Nanobody swaps against an IrrE N-terminal-like domain

The target is an IrrE N-terminal-like domain-containing protein from Bacteria candidate phyla: MPSTNSLLDKLSSQFPELHFVEGNRFHWQPTKKTIQYDLSDTSFDAHLLHEASHAVLKHTSYQRDIDLIKMERDAWEYAKVTLGPQFDVIIPAAIIHNDMDTYRDWLHERSTCPTCKATGLQIQKKLYQCISCRQTWRVNDARICALRRYKIT

The starting nanobody, numbered sequentially along its chain: QVQLQESGGGLVQAGGSLRLSCAASGRTSDIVLMGWFRQAPGKEREFVAAINLDIDFTYDADSVKGRFAISRDNAKNTVYLQMNSLKPEDTAVYYCAAIKLILDDDTNGFTIYWGQGTQVTVSS

Structure prediction before any mutation:
């Protein structure tokens, strides 16, 4: 816990335009230029630098689910290669792999055709179509909660 | 607008391996996904594997998971299907596919460009 306060002070000094707010999760809010952090997180420094990387890379909204995965990958790469060395933080590869696996699993579940199990492509914000059987289905916005999918016949 | 050339098919004994290649040419800049389908005699064409060309995210059909691996060469618009532990049930014509999104503000879809196919025959 005490070492995480030191990193917060350093980041606040380096990026005075960013706002850091305690909460119950790590989250980048681009419209408010705010990073929410969770003091109870056992990987605090890694997750804080990840959110700071979203801020530096100016990540905002995305159009396709695949673009979210690209944004997350780029944020971790920037945290590992640029911010980590700058702030004397070593980000264990396991943290990155585990976090990226949650997004890969999320995309796989959303993009798997409920009828034939082939892959689908996202054709609208919440709509997929199978590249094999052409079945369409809607998905909810779930990234942290249970995925729900609704076939559209 | 997109031409696909498959290669690498042939005859192989069960348990053997083959590597298929698919080279895309023409208007390739908007391709979002490339992959492989197969069609055995008397059966419908079925999905095998695909790769997202932006982030190398891959998709595998359950019937080939752990045995086939899709990959790509960034510089050449070429995808590969490494097929290991081949079974007689894998006998089919394998078709390369390249997929472009049709993005309209309110209409959506995709176009699939097909190769001519390459025969894979797995003998018992």
């Amino acid at each position: 816990m005490p070492s995480t306060n030191s990193l917060l002070d350093k980041l606040s000094s380096q990026f005075p335009e960013l706002h850091f707010v305690e909460g119950n999760r790590f989250h980048w809010q681009p419209t408010k230029k705010t990073i929410q952090y969770d003091l109870s997180d056992t990987s605090f420094d890694a997750h804080l630098l990840h959110e700071a990387s979203h801020a530096v890379l100016k990540h905002t909204s995305y159009q396709r689910d695949i673009d979210l995965i690209k944004m997350e990958r780029d944020a971790w790469e920037y945290a590992k290669v640029t911010l980590g060395p700058q702030f004397d933080v070593i980000i264990p590869a396991a943290i990155i792999h585990n976090d990226m696996d949650t997004y890969r699993d999320w995309l796989h579940e959303r993009s798997t055709c409920p009828t034939c199990k082939a892959t689908g492509l996202q054709i609208q914000k919440k709509l997929y179509q199978c590249i094999s059987c052409r079945q369409t289905w809607r998905v909810n916005d779930a990234r942290i909660c249970a995925l729900r999918r609704y076939k559209i016949t | 607008q997109v031409q696909l050339q498959e290669s690498g098919g042939g005859l192989v004994q069960a348990g053997g391996s083959l590597r298929l290649s698919c080279a895309a040419s023409g208007r390739t800049s908007d391709i979002v996904l490339m992959g492989w389908f197969r069609q055995a005699p008397g059966k419908e064409r079925e999905f095998v594997a695909a790769i997202n060309l932006d982030i190398d995210f891959t998709y595998d059909a359950d019937s080939v998971k752990g045995r086939f691996a899709i990959s790509r060469d960034n510089a050449k618009n070429t995808v590969y299907l490494q097929m290991n532990s081949l079974k007689p049930e894998d006998t089919a014509v394998y078709y390369c596919a390249a997929i472009k999104l049709i993005l309209d503000d309110d209409t959506n879809g995709f176009t699939i460009y097909w190769g001519q196919g390459t025969q894979v025959t797995v003998s018992s």

Every structure and outcome here comes from a prediction, and no binding has been measured.

1. Should L33M + Y59F be considered a predicted gain-of-binding variant? Yes, it gains binding in the model. In CDR1, Met33 keeps leucine's contact with target Leu121 and also reaches Thr119. In CDR2, Phe59 stays on target Thr119 and adds His108. Broader nonpolar packing may explain the gain, and both swaps carry forward as the current lead.

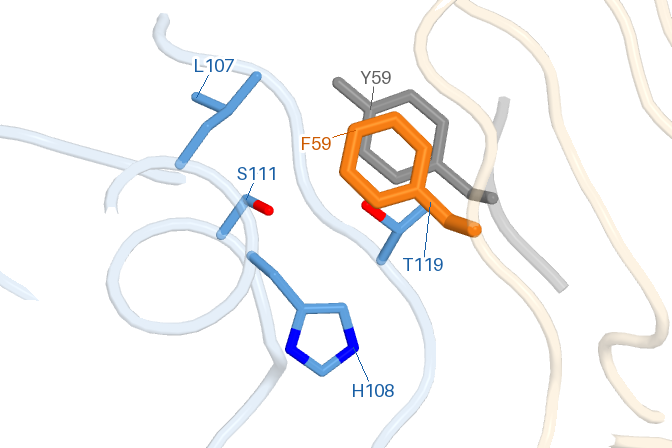
Y59F near target His108 and Thr119, with the old side chain gray, the new one orange and target residues blue. Throughout, dashed lines are the polar contacts of just the one model drawn; only those that persist from model to model count as bonds in the text.

2. Is I55M + G109N expected to increase affinity over the current lead? No, little change is expected. In CDR2, Ile55 rests on target Ile66 and Ile69, and the longer methionine extends to Lys70 and Arg73. Possibly offsetting this, binder Asp54 loses its backbone hydrogen bond to Arg73. Asn109 in CDR3 finds no lasting partner.

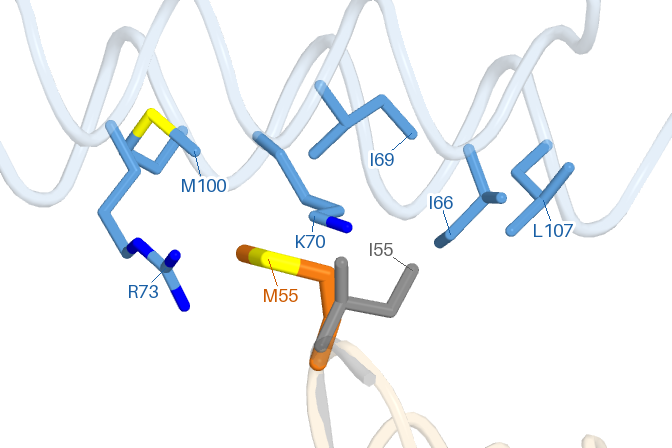
I55M beside target Ile66, Ile69, Lys70 and Arg73.

3. Does I55F + N108K weaken or strengthen the predicted grip? It weakens it. Phe55 reaches the same target residues as methionine does. In CDR3, Lys108 still touches target Ile123 but lacks asparagine's hydrogen bond to that backbone and its packing on Gln124. Extra contact at binder position 55 does not guarantee a gain.

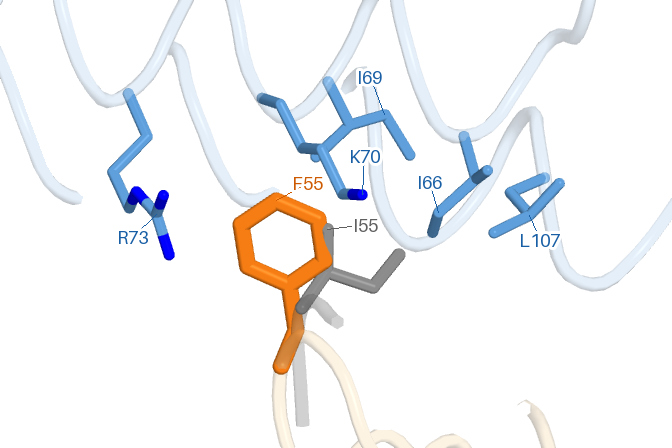
I55F beside target Ile66, Ile69, Lys70 and Arg73.

4. Should D54E + F59Y count as a gain in modelled binding? No, it is about neutral. In CDR2, the longer Glu54 keeps aspartate's salt bridge to target Lys70 and adds one to Arg64, but loses the backbone hydrogen bond to Arg73. Tyr59 packs much as phenylalanine does.

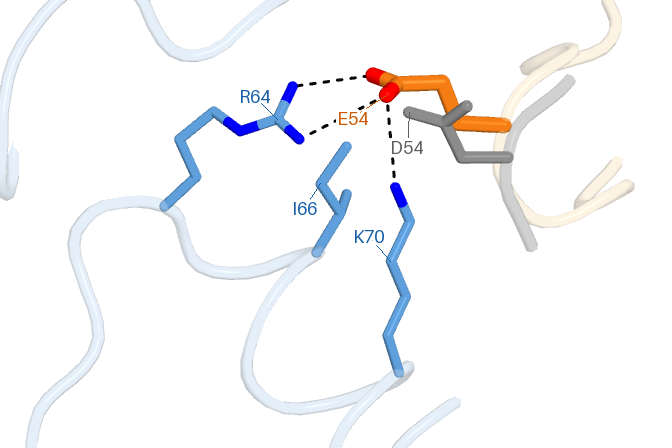
D54E near target Arg64, Ile66 and Lys70.

5. Is D54I + F57R expected to raise affinity? No, it should stay about level, though the pose shifts. Ile54 gives up the salt bridge to target Lys70 and packs on Ile66 and Ile69. In CDR2, Arg57 trades phenylalanine's contacts with target Ile69 and Leu107 for salt bridges to Asp101 and Asp105, while lying near the like-charged Arg104. The new charge pairs may compensate for the lost one.

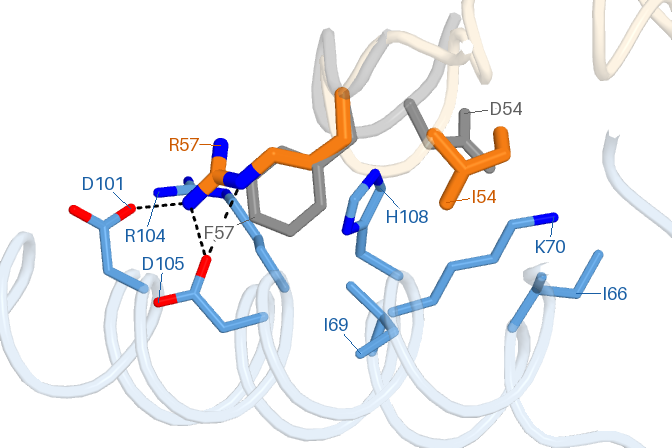
F57R and D54I, with the old binder laid onto the new pose, near target Ile66, Asp101, Arg104 and Asp105.

6. Does V32A + F57K loosen or tighten the computed grip? It loosens it severely. In the current lead, Val32 of CDR1 touches target Leu121, and Phe57 lies against Ile69, Arg104 and Leu107. Both swaps remove hydrophobic bulk, but the variant cannot be placed reliably on the target, so its contacts offer no explanation.

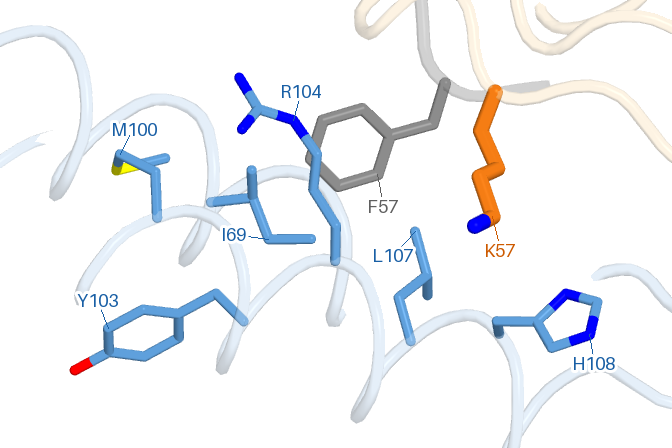
F57K with target Ile69, Arg104 and Leu107.

7. Is F59Y + I112A a predicted gain-of-binding variant? No, it loses a great deal of binding in the model. Tyr59 slips off target His108, binder Phe57 leaves Ile69, and Ala112 in CDR3 loses isoleucine's faint contact with target Ile131 and Arg134. These modest changes hardly explain the drop. Since trial 4 tolerates Tyr59, Ala112 is the likelier cause.

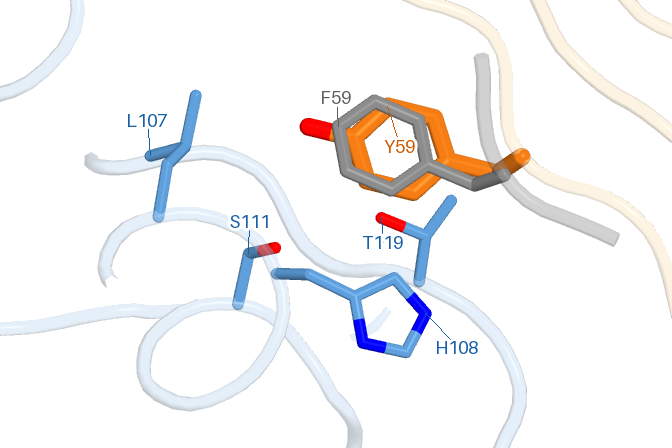
F59Y near target His108 and Thr119.

8. Is higher affinity expected from D54N + F57Y? No, a large decrease is expected. Uncharged Asn54 loses the salt bridge to target Lys70 and the backbone hydrogen bond to Arg73. Tyr57 keeps target Arg104 but leaves Ile69 and Leu107. Unlike in trial 5, no new charge pairs offset the losses.

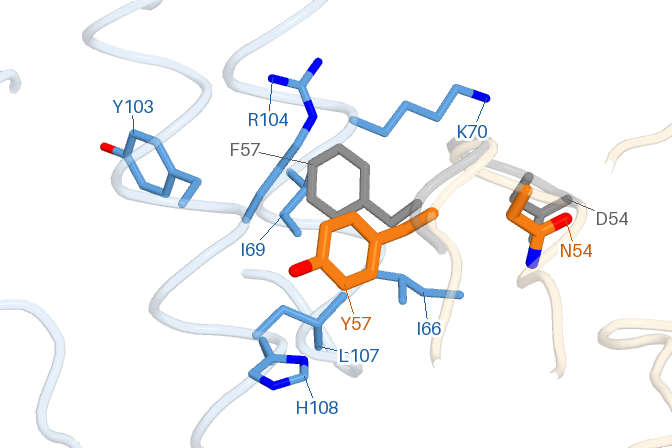
F57Y and D54N near target Ile66, Lys70, Arg104 and Leu107.

9. Does N52F + I112V weaken or strengthen the modelled grip? It strengthens it. In CDR2, Asn52 only grazes target Ile66, whereas phenylalanine packs against Ile66, Leu107, Thr119 and Leu121. The ring plausibly fills a largely nonpolar space between the target's helices and strands. Val112 stays at the fringe, and both swaps join the current lead.

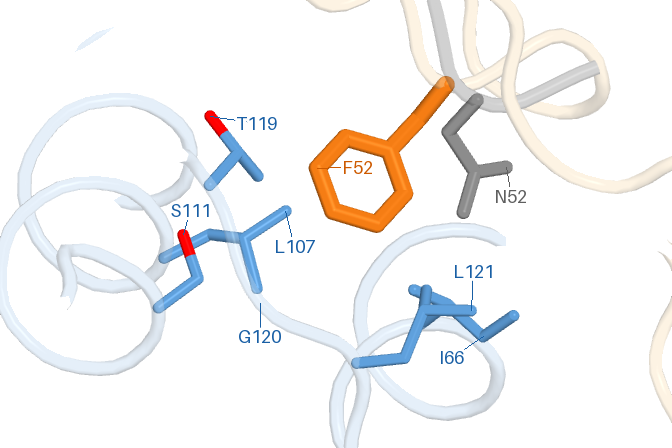
N52F among target Ile66, Leu107, Thr119 and Leu121.

10. Should F57M + F110I be considered a gain in predicted binding? No, it is a loss. Met57 exchanges target Ile69 and Tyr103 for Leu107 and His108. In CDR3, Ile110 keeps target Leu121, Gln129 and Ile131 and gains a backbone hydrogen bond to Arg134, but misses Ile123. Binder Phe52 also leaves target Thr119, so the cost may be spread across the interface.

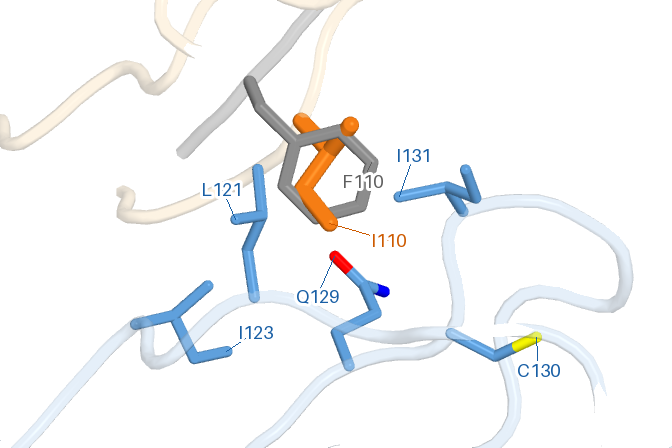
F110I against target Leu121, Ile123, Gln129 and Ile131.

11. Is D54N + F59V expected to increase affinity? No, a steep decrease is expected. Asn54 again forfeits the salt bridge to target Lys70. Phe59 packs on target Leu107 and His108, while the short valine only brushes His108 and Thr119. Binder Ile55 and Phe57 also lose hydrophobic contacts, suggesting that CDR2 loosens broadly.

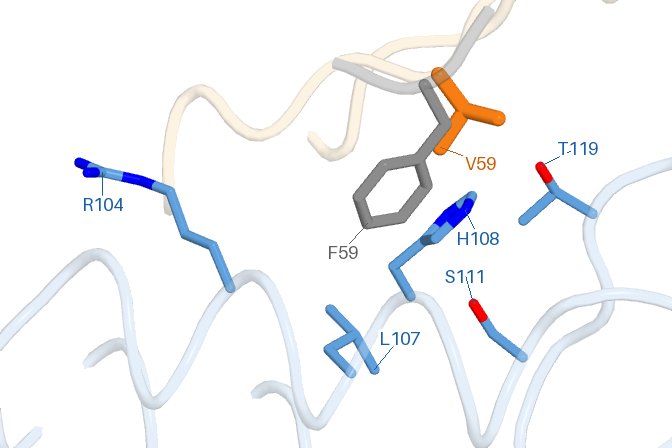
F59V near target Leu107, His108 and Thr119.

12. Does D54E + T58G slacken or firm up the predicted grip? It firms it up. Glu54 bridges target Arg64 and Lys70, this time keeping the backbone hydrogen bond to Arg73. In CDR2, Thr58 scarcely meets target Arg104, but glycine makes a backbone hydrogen bond to it, perhaps through added flexibility. Given trial 4, Glu54 may depend on its neighbors. Both swaps enter the current lead.

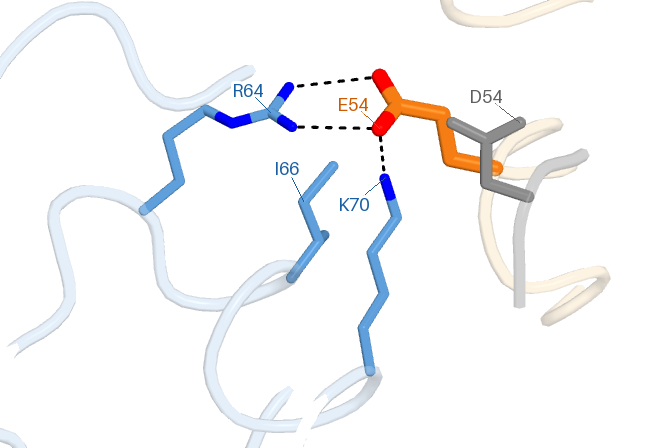
D54E beside target Arg64, Ile66 and Lys70.

13. Does E54K + F59N qualify as a gain-of-binding variant in the model? No, it loses predicted binding. Lys54 pairs with target Asp67 but gives up the bridges to Arg64 and Lys70, whose charge it now shares. Asn59 replaces the ring's packing on target Arg104, Leu107 and His108 with a hydrogen bond to His108, apparently a poor exchange.

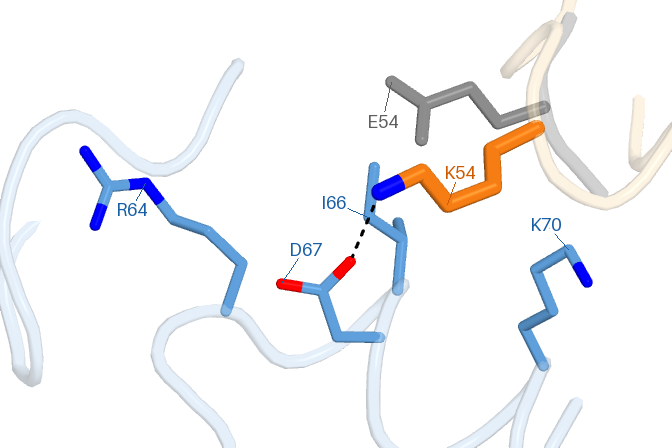
E54K near target Arg64, Asp67 and Lys70.

14. Is F59Y + F110V expected to improve affinity? No, little change is expected. Tyr59 preserves the ring's packing and adds a hydrogen bond to the backbone of target Arg104. The smaller Val110 stops packing on target Ile123 and Arg134 but adds a backbone hydrogen bond to Gln129. Gains and losses may cancel.

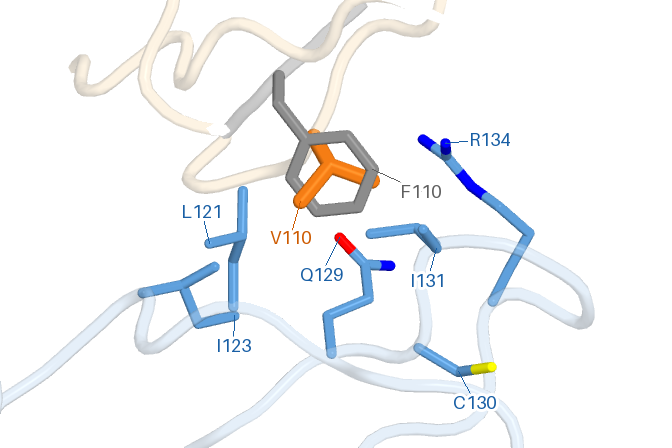
F110V against target Leu121, Gln129, Ile131 and Arg134.

15. Does E54V + I55P weaken or strengthen the computed grip? It weakens it. Val54 can form neither of glutamate's salt bridges and makes only glancing contact. Pro55 retains target Ile66 and Ile69 but loses Lys70, and its rigid backbone may also strain the loop.

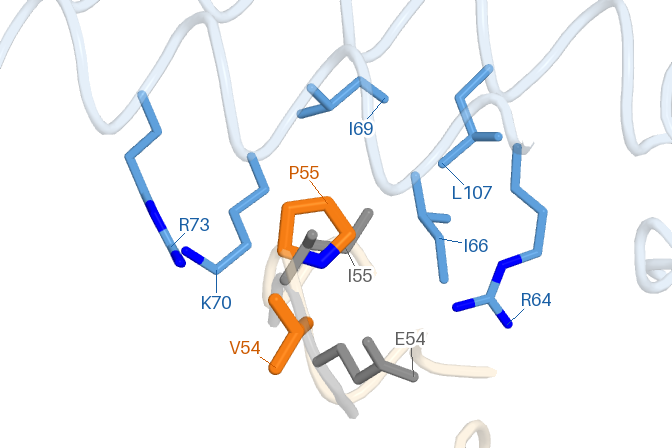
I55P and E54V near target Arg64, Ile66, Ile69 and Lys70.

16. Should F57Y + L101I be considered a predicted gain in binding? No, it is roughly neutral. Tyr57 keeps phenylalanine's contacts with target Ile69 and Arg104, and in CDR3, Ile101 skims target Leu121 as leucine does. This tolerance of tyrosine hints that Asn54 is the costlier swap in trial 8, though the surrounding residues differ.

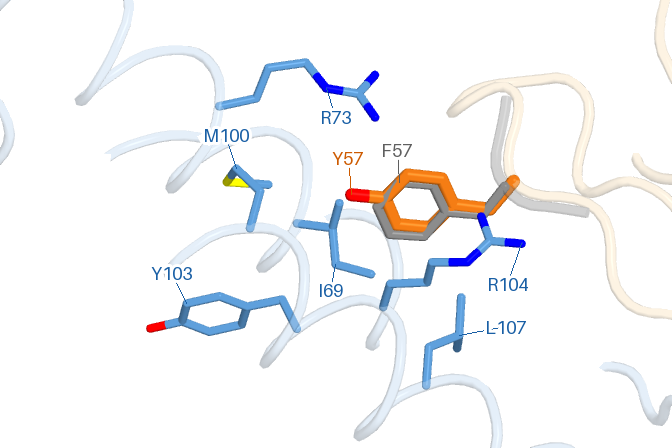
F57Y beside target Ile69 and Arg104.

17. Is F52M + F59Q expected to increase affinity? No, a decrease is expected. Met52 holds target Leu107 but loses Ile66 and Thr119. Gln59 hydrogen-bonds to target His108 and Ser111 in place of the ring's packing, and binder Gly58 loses its bond to Arg104. Polar contacts again seem not to replace an aromatic surface.

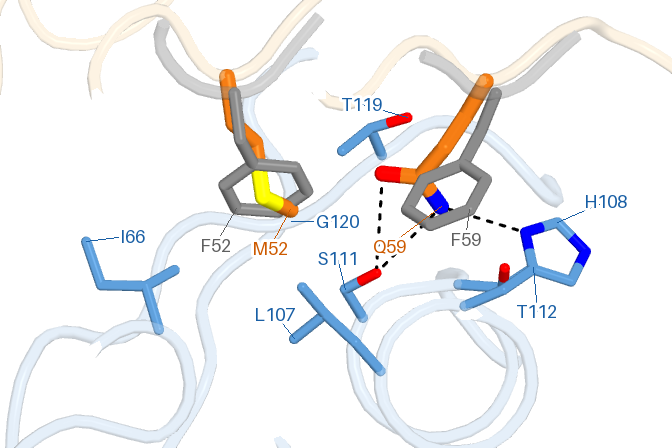
F52M and F59Q near target Ile66, Leu107, His108 and Ser111.

18. Does F52N + N108Y loosen or tighten the predicted grip? It loosens it. Tyr108 adds packing on target Arg64 and a backbone hydrogen bond with Ile123. However, Asn52 gives up phenylalanine's packing on target Ile66, Leu107 and Thr119, consistent with that ring contributing to the gain in trial 9.

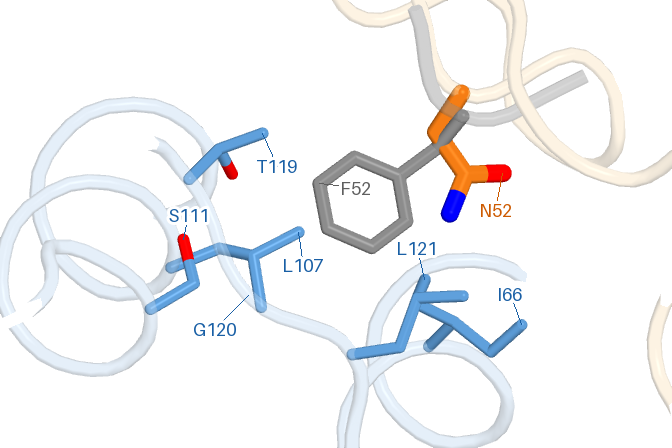
F52N among target Ile66, Leu107, Thr119 and Leu121.

The best design overall comes from trial 12 and carries L33M + N52F + D54E + T58G + Y59F + I112V. It is predicted to bind far better than the start, with a confidently modelled interface.

Its sequence: QVQLQESGGGLVQAGGSLRLSCAASGRTSDIVMMGWFRQAPGKEREFVAAIFLEIDFGFDADSVKGRFAISRDNAKNTVYLQMNSLKPEDTAVYYCAAIKLILDDDTNGFTVYWGQGTQVTVSS

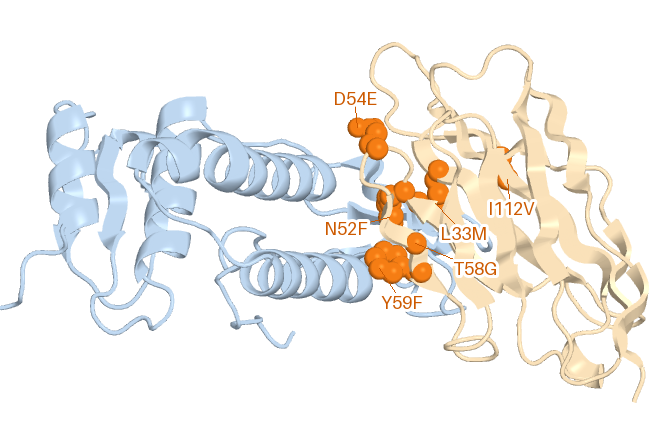
The final complex, with the target pale blue, the binder pale orange and side chains that differ from the start as orange spheres.

The predictions favor a largely hydrophobic CDR2 with one well-placed acid, although paired swaps leave individual contributions uncertain. Binder position 52 suits phenylalanine against target Ile66, Leu107 and Thr119, and 54 suits glutamate facing Arg64 and Lys70. Position 55 takes isoleucine or methionine over target Ile66 and Ile69. Phenylalanine or tyrosine at 57 and 59 covers target Ile69, Arg104, Leu107 and His108, with Gly58 bonding to Arg104 between them.

Elsewhere, binder Val32, Met33, Ile99, Phe110 and framework Phe37 and Phe47 supply nonpolar packing around target Thr119, Leu121 and Ile131, while Asn108 meets Ile123.

The predictions disfavor variants that lose the ring at binder position 52, put small or polar nonaromatic residues at 59, or trim 112 to alanine. Designs lacking the acid at 54 also fall back, except when Arg57 supplies other salt bridges in a shifted pose.